User: The target is the bacterial plasmid stabilization protein ParE.

Target sequence: MTAYGLSLAAEDDLRGIWRYTYDTWGAEQADKYFDQIEACCDAVGAGRARYKSFSALPDGVQIHRCERHYIVWLVGERPIIIAILHERMDFVQRLKDRF

Starting nanobody, numbered sequentially along the chain: QVQLQESGGGLVQSGGSLRLSCAASRNIFFFYDIGWYRQAPGNQRELVASIDFFEETNYVDSVKGRFTISRDIAENTVYLQMNSLNPEDTAVYYCKGTRYSGGGYVEYWGKGTQVTVSS

Here is the predicted structure of the unmutated complex.
Amino acid sequence: MTAYGLSLAAEDDLRGIWRYTYDTWGAEQADKYFDQIEACCDAVGAGRARYKSFSALPDGVQIHRCERHYIVWLVGERPIIIAILHERMDFVQRLKDRF
Amino acid sequence: QVQLQESGGGLVQSGGSLRLSCAASRNIFFFYDIGWYRQAPGNQRELVASIDFFEETNYVDSVKGRFTISRDIAENTVYLQMNSLNPEDTAVYYCKGTRYSGGGYVEYWGKGTQVTVSS
Repeated sequence: MTAYGLSLAAEDDLRGIWRYTYDTWGAEQADKYFDQIEACCDAVGAGRARYKSFSALPDGVQIHRCERHYIVWLVGERPIIIAILHERMDFVQRLKDRF
Repeated sequence: QVQLQESGGGLVQSGGSLRLSCAASRNIFFFYDIGWYRQAPGNQRELVASIDFFEETNYVDSVKGRFTISRDIAENTVYLQMNSLNPEDTAVYYCKGTRYSGGGYVEYWGKGTQVTVSS
């Protein structure tokens, strides 16, 4: 049993991140970056992630910066990660369809 | 540390079916690949089926059309559906996963589950 869940949209985000990193810097860097992202996801599940809330988003949504991305999750005893977005994206617009 | 635990093995008659399960202690989404190997007495351990991060599957020729690998990320489990079993499928089946950790790729193996197919 894992400490957090991934929505289907978050899975798609992760596949895109891996592909982009692979195409730009190669397989080892992509896999190394994924190890870093997984560590951030573990911190979310353990309640150890530093987080913010935004007024433009529904209550119960929190966000944490992980390297060059933001991890977005639904709060709860077992958080559900719903997005992993690049730091330069307009994440308010990108999150509209994920609630 | 990653732990993999197989279940679903047993004794079955030729032509029968079994479904193996592999439960993981870490999220299976982050495995580079995960799948099944088998070892019959006197033989080397061989790949049976694997599924990777992008859902791409790979099968050894002798099981194509009979075995199906799948994974359920929500249940954190990998399955091997084995149909049309024959005595040559008799082996210990191992779950194996590979992931990047600590600056390199690491292989994790389960303890194995016995599958025995009688004539």

None of these binders has been made or tested, so all structures and binding effects are predictions.

If we swap in Phe54Met, does the binder hold onto the target any differently?

Model: Yes, it is predicted to hold less well. Phe54, in the binder's CDR2, packs against the target's helical residues Arg15 and Trp18. With methionine there is no reliable pose, perhaps because a flexible chain cannot replace a flat ring. The starting design remains the template for further mutations.

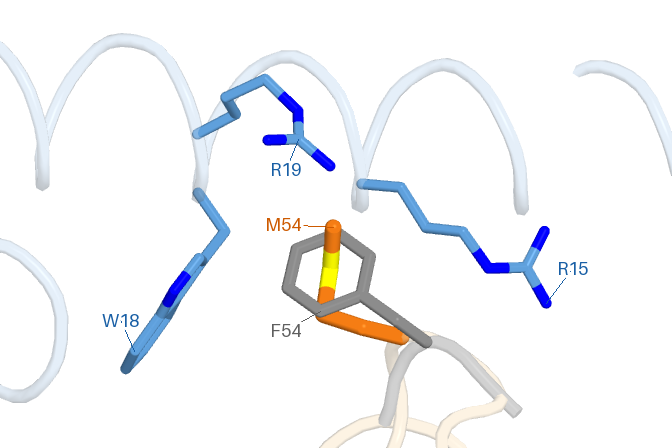
Phe54Met beside target Arg15, Trp18 and Arg19, with the old side chain gray, the new one orange and target residues blue. Only one of the repeated predictions is pictured each time, with dashes for its possible hydrogen bonds; the text follows the consensus of the predictions, so the two can differ.

User: True or false: compared with the template, Arg99Asn changes binding very little.

Model: False; predicted binding deteriorates. Arg99 in CDR3 forms salt bridges with the target's Asp35 and Glu38. Asparagine is shorter and neutral, so it cannot make them, which may be why the mutant has no dependable placement.

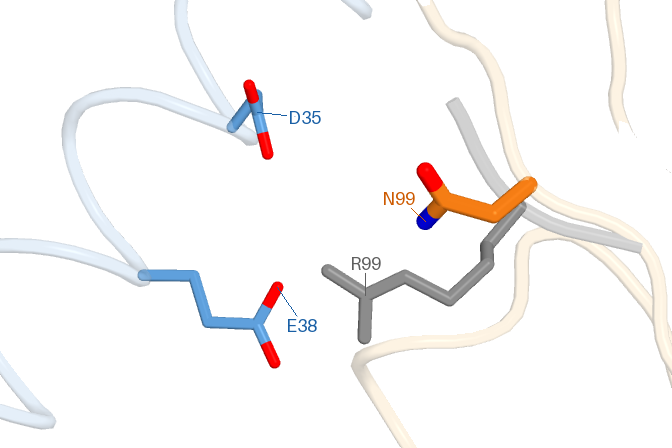
Arg99Asn laid onto the template's pose, near target Asp35 and Glu38.

User: In terms of binding, is Tyr105Thr an improvement or a regression?

Model: A predicted regression. Tyr105 in CDR3 both lies against the target's Asp31 and hydrogen bonds to it. Threonine also has a hydroxyl, but probably lacks the reach, and the mutant's pose is uncertain.

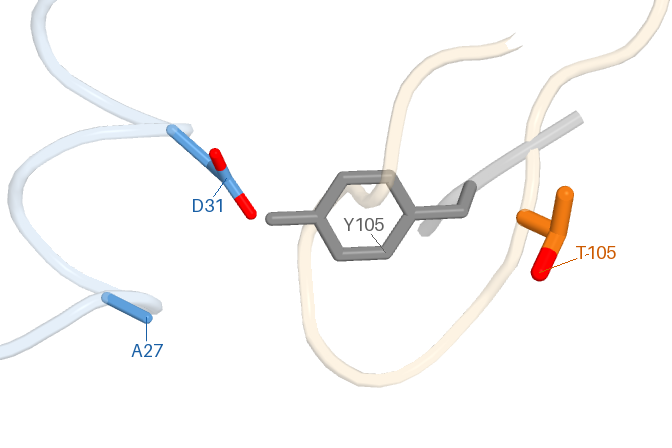
Tyr105Thr near target Ala27 and Asp31.

User: Comment on whether Tyr32Lys together with Glu55Arg favours or disfavours binding.

Model: The pair is predicted to favour it. The binder's Tyr32 in CDR1 has no consistent contact, whereas lysine there forms a salt bridge with the target's Asp31. In CDR2, Glu55 pairs with target Arg15; Arg55 pairs with target Asp12 instead, while sitting close to the like-charged Arg15. Added positive charge plausibly suits this acidic surface, but neither mutation can be credited alone. This mutant becomes the template.

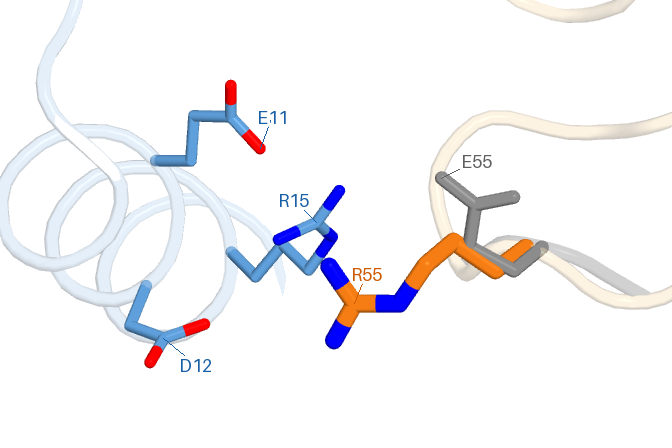
Glu55Arg near target Glu11, Asp12 and Arg15.

User: What would you expect Phe53Tyr to do to the strength of binding, if anything?

Model: I would expect it to strengthen binding greatly. Phe53 in CDR2 makes a backbone hydrogen bond to the target's Arg15 and packs against Arg15, Trp18 and Phe34. Tyrosine keeps that bond and the packing on Trp18 and Phe34, and adds a hydrogen bond to target Asp31. The new hydroxyl seems to outweigh the lost packing on Arg15 and a lost contact between binder Asn27 and target Thr2. The template now carries Tyr32Lys, Glu55Arg and Phe53Tyr.

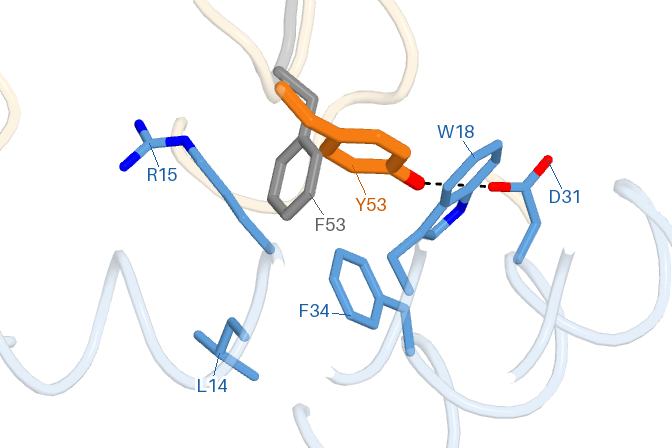
Phe53Tyr among target Leu14, Arg15, Trp18, Asp31 and Phe34.

User: How would Phe54Ala change the interaction with the target?

Model: It would weaken it, according to the prediction. Alanine removes the ring that rests on the target's Arg15 and Trp18. The binder adopts another pose, in which Ala54 only grazes target Leu8, suggesting that the ring helps set the binder's orientation.

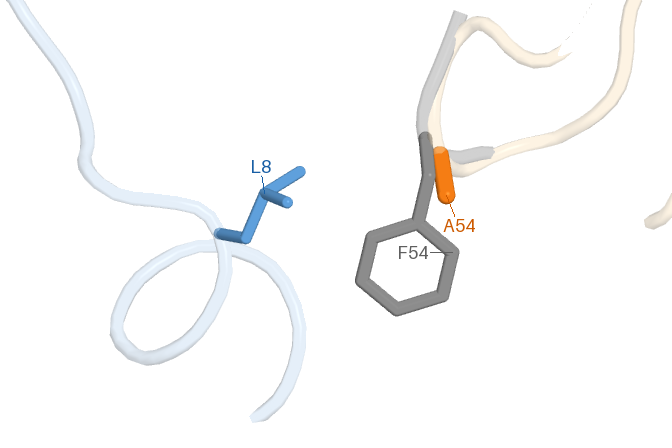
Phe54Ala near target Leu8, with the template laid onto the mutant's pose.

User: If we put Phe54Met into the current template, does the binder hold on any differently?

Model: Yes, its predicted hold is much weaker. The packing on target Arg15 and Trp18 disappears, and the repositioned binder merely brushes Leu8 with Met54. Methionine falls short in both backgrounds, so being hydrophobic is apparently not enough here.

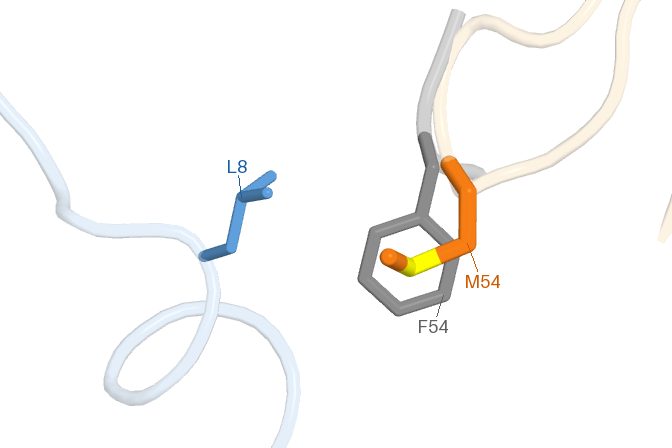
Phe54Met near target Leu8, with the template laid onto the mutant's pose.

User: True or false: Phe30Tyr changes binding very little.

Model: False; computed binding deteriorates sharply. Phe30 in CDR1 nestles against the target's Leu14, Phe34, Ile37 and Glu38, and the mutant finds no convincing pose. The same substitution helps at binder position 53, where the hydroxyl has a partner. In this mostly hydrophobic spot it may be crowded, or buried without one.

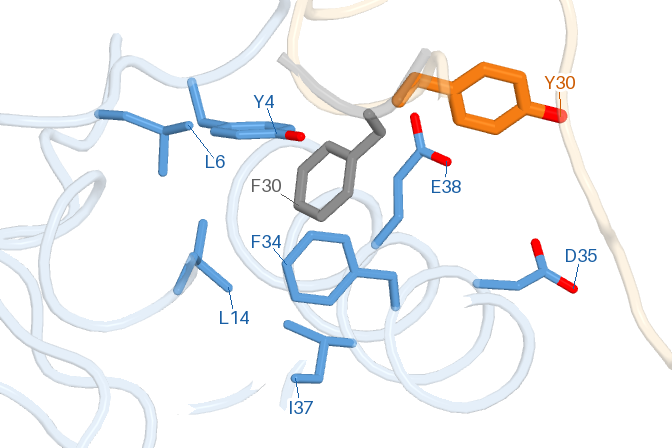
Phe30Tyr laid onto the template's pose, among target residues including Leu14, Phe34, Ile37 and Glu38.

User: For binding, is Phe54Glu an improvement or a regression over the template?

Model: A large predicted regression. Glutamate might in principle pair with the target's Arg15, but the modelled binder shifts, leaving Glu54 near the like-charged target Asp12. The ring's packing on Arg15 and Trp18 is gone, and repulsion may add to the cost.

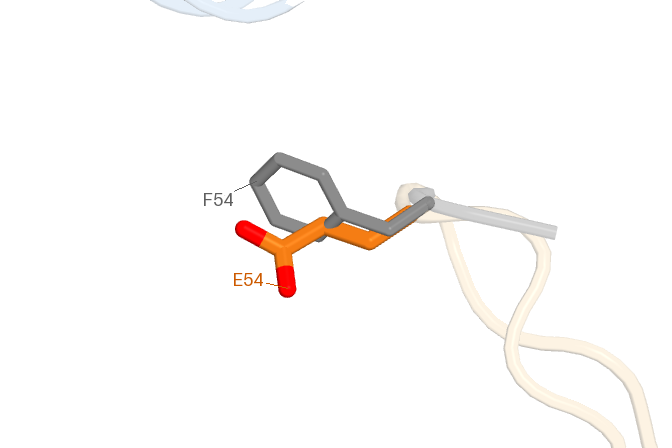
Close-up of Phe54Glu, with the template laid onto the mutant's pose.

User: Comment on whether Arg99Gly favours or disfavours binding.

Model: It strongly disfavours binding in the prediction. In this template, Arg99 forms a salt bridge with the target's Glu38. Glycine makes no lasting contact, and the binder sits differently. As with asparagine, the missing positive charge is a likely cause, and glycine may also loosen the loop.

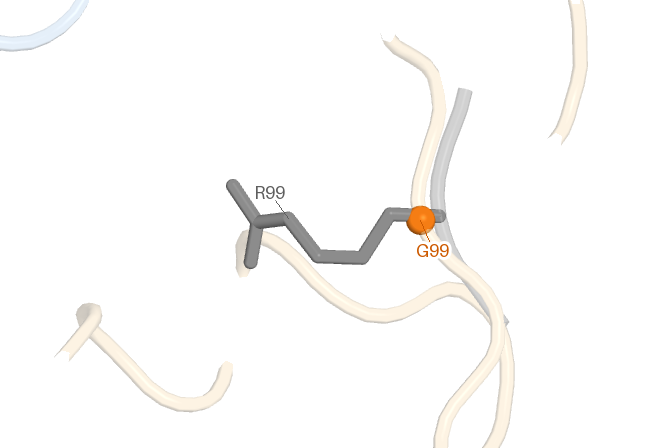
Close-up of Arg99Gly, with the template laid onto the mutant's pose.

User: What would you expect Tyr105Lys to do to binding strength?

Model: Probably weaken it a great deal. Tyrosine's packing and hydrogen bond with the target's Asp31 are lost, and lysine finds no stable partner despite the nearby acids. The binder's Tyr100 also loses its contact with target Glu28, so the ring at 105 may help organize CDR3.

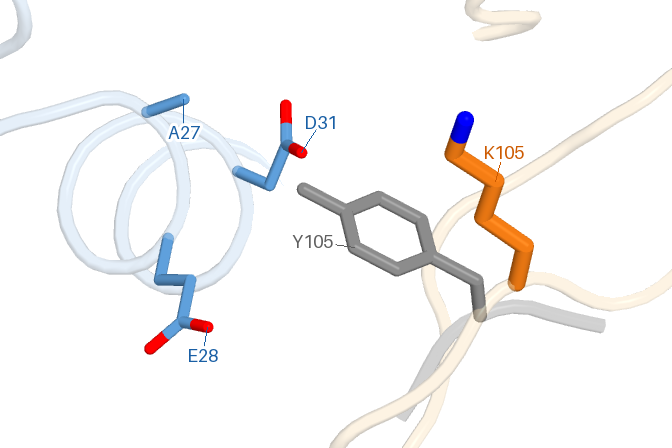
Tyr105Lys near target Ala27, Glu28 and Asp31.

User: How would Phe54Gln change the interaction?

Model: It is predicted to weaken it considerably. The pose changes, and Gln54 makes no persistent contact in place of the packing on target Arg15 and Trp18. Small, flexible hydrophobic, acidic and neutral polar replacements all fare worse, which points to a need for the aromatic ring.

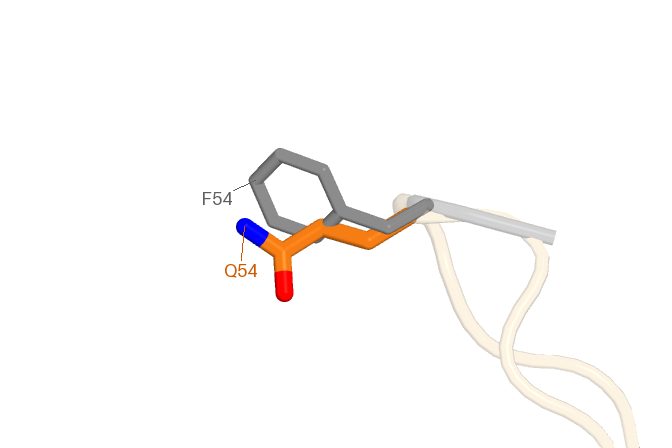
Close-up of Phe54Gln, with the template laid onto the mutant's pose.

User: If we swap in Tyr105Arg, does the binder hold on any differently?

Model: Yes, it is expected to lose much of its grip. Arginine does not take over tyrosine's contacts with the target's Asp31 or settle against anything else. The hydrogen bond from binder Tyr53 to Asp31 disappears too. Taken with threonine and lysine, this suggests that neither a hydroxyl nor a positive charge can stand in for the whole tyrosine.

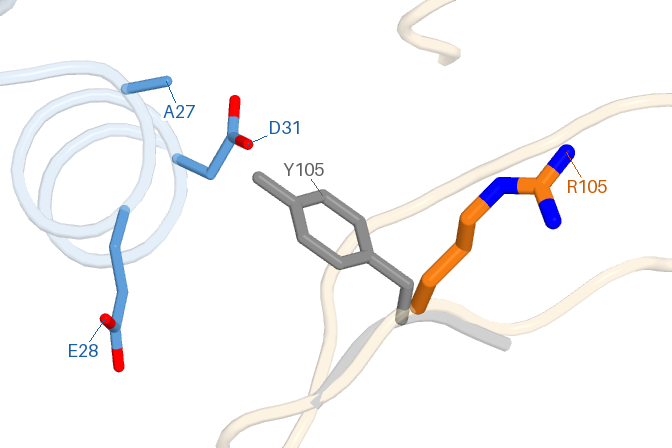
Tyr105Arg near target Ala27, Glu28 and Asp31.

User: True or false: Tyr100Gln makes very little difference to binding.

Model: False; predicted binding falls steeply. Tyr100 in CDR3 lies across Glu28, Asp31 and Lys32 of a target helix. Glutamine gives no trustworthy pose. Although those target residues are charged, they may serve here mainly as a surface for a broad ring to cover.

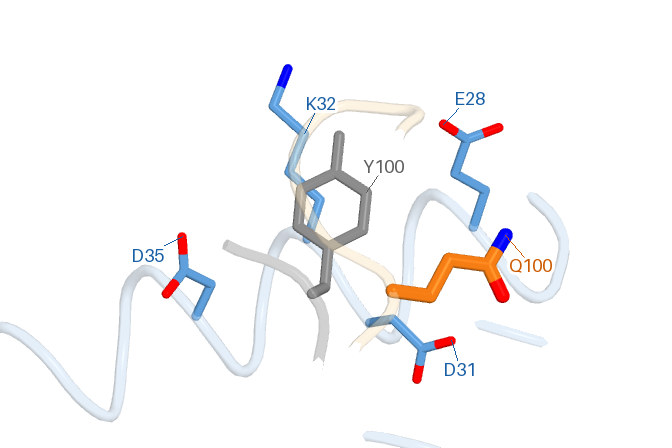
Tyr100Gln laid onto the template's pose, near target Glu28, Asp31, Lys32 and Asp35.

User: Is Tyr100Asn an improvement or a regression in binding?

Model: A major regression, as modelled. Asparagine packs against the target's Asp35, but gives up tyrosine's contacts with target Glu28, Asp31 and Lys32. The small amide probably covers too little of the helix to compensate.

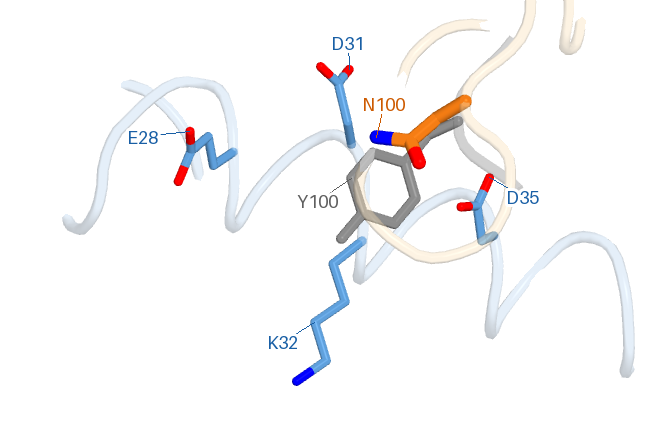
Tyr100Asn near target Glu28, Asp31, Lys32 and Asp35.

User: Comment on whether Arg26Ala favours or disfavours binding.

Model: It does neither; predicted binding is about the same. Arg26 in CDR1 forms salt bridges with the target's Glu38 and Asp42, while alanine only skims target Thr2. The contacts do not explain why this loss is tolerated, though salt bridges exposed to water often contribute little. The template keeps Arg26.

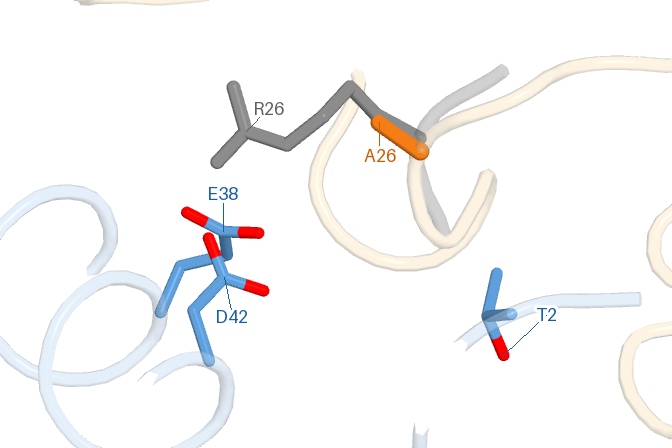
Arg26Ala near target Thr2, Glu38 and Asp42.

User: What would you expect Tyr100Asp to do to binding strength?

Model: Most likely weaken it severely. The ring covering target Glu28, Asp31 and Lys32 is removed, and no credible pose emerges. A negative charge may be unwelcome among these acids, but the neutral amides also do badly, so losing the ring is the likelier shared cause.

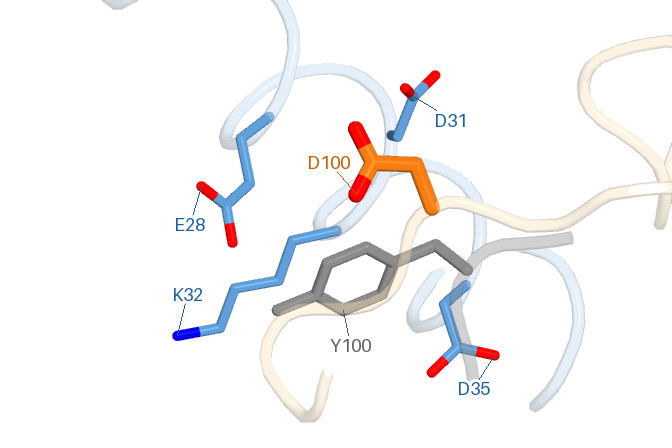
Tyr100Asp laid onto the template's pose, near target Glu28, Asp31, Lys32 and Asp35.

User: How would Arg99Lys change the interaction?

Model: It is predicted to strengthen it. Lysine keeps the salt bridge that arginine makes with the target's Glu38, consistent with this position needing the positive charge that asparagine and glycine lack. Why lysine does better than arginine is not evident from the contacts. This mutant becomes the template.

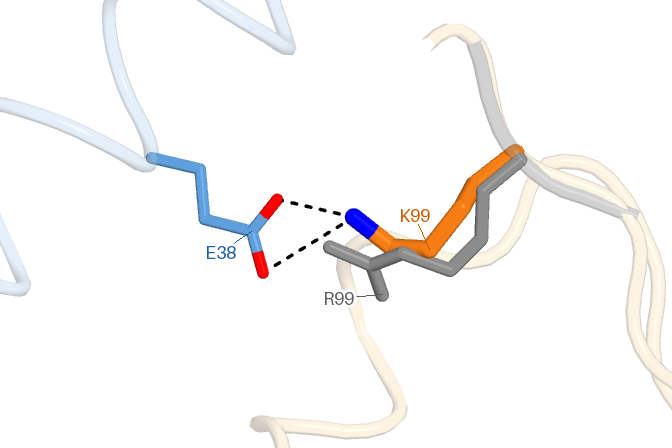
Arg99Lys beside target Glu38.

User: Which design comes out best overall?

Model: The one carrying Tyr32Lys, Phe53Tyr, Glu55Arg and Arg99Lys. It is predicted to bind far better than the starting design, with a confidently modelled interface.

Its sequence is: QVQLQESGGGLVQSGGSLRLSCAASRNIFFFKDIGWYRQAPGNQRELVASIDYFRETNYVDSVKGRFTISRDIAENTVYLQMNSLNPEDTAVYYCKGTKYSGGGYVEYWGKGTQVTVSS

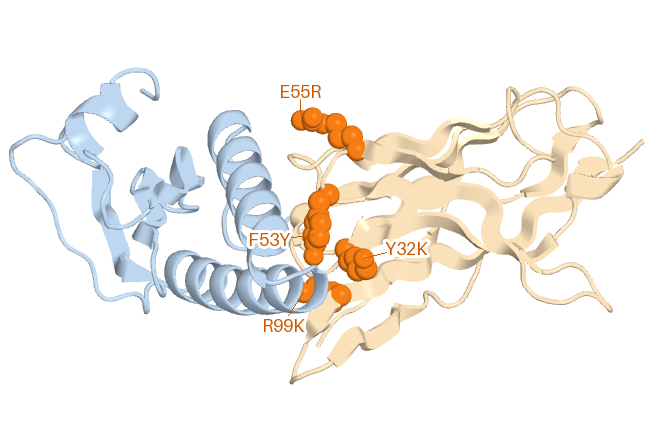
The whole final complex, with the target pale blue, the binder pale orange and side chains that differ from the start as orange spheres.

User: What does this target want from a binder?

Model: The predictions favour aromatic side chains laid against its helices. Binder Phe30 suits the hydrophobic patch of target Leu14, Phe34 and Ile37, next to binder Phe29, which packs extensively but is not varied here. Phe54 suits target Arg15 and Trp18. Tyrosines at binder positions 53 and 105 combine packing with hydrogen bonds to target Asp31, while Tyr100 covers target Glu28, Asp31 and Lys32.

They also favour a positive charge at binder position 99, preferably lysine, facing target Glu38. Binder Lys32 and Arg55 help as a pair, though their separate roles are unclear: in the final model, Arg55 pairs with target Glu11 and Lys32 has no steady contact. Binder Arg26 appears dispensable despite its salt bridges.

The predictions argue against adding a hydroxyl at binder position 30, removing the charge at 99, or trading the rings at 54, 100 and 105 for non-aromatic side chains, even ones whose charge seems to complement the target.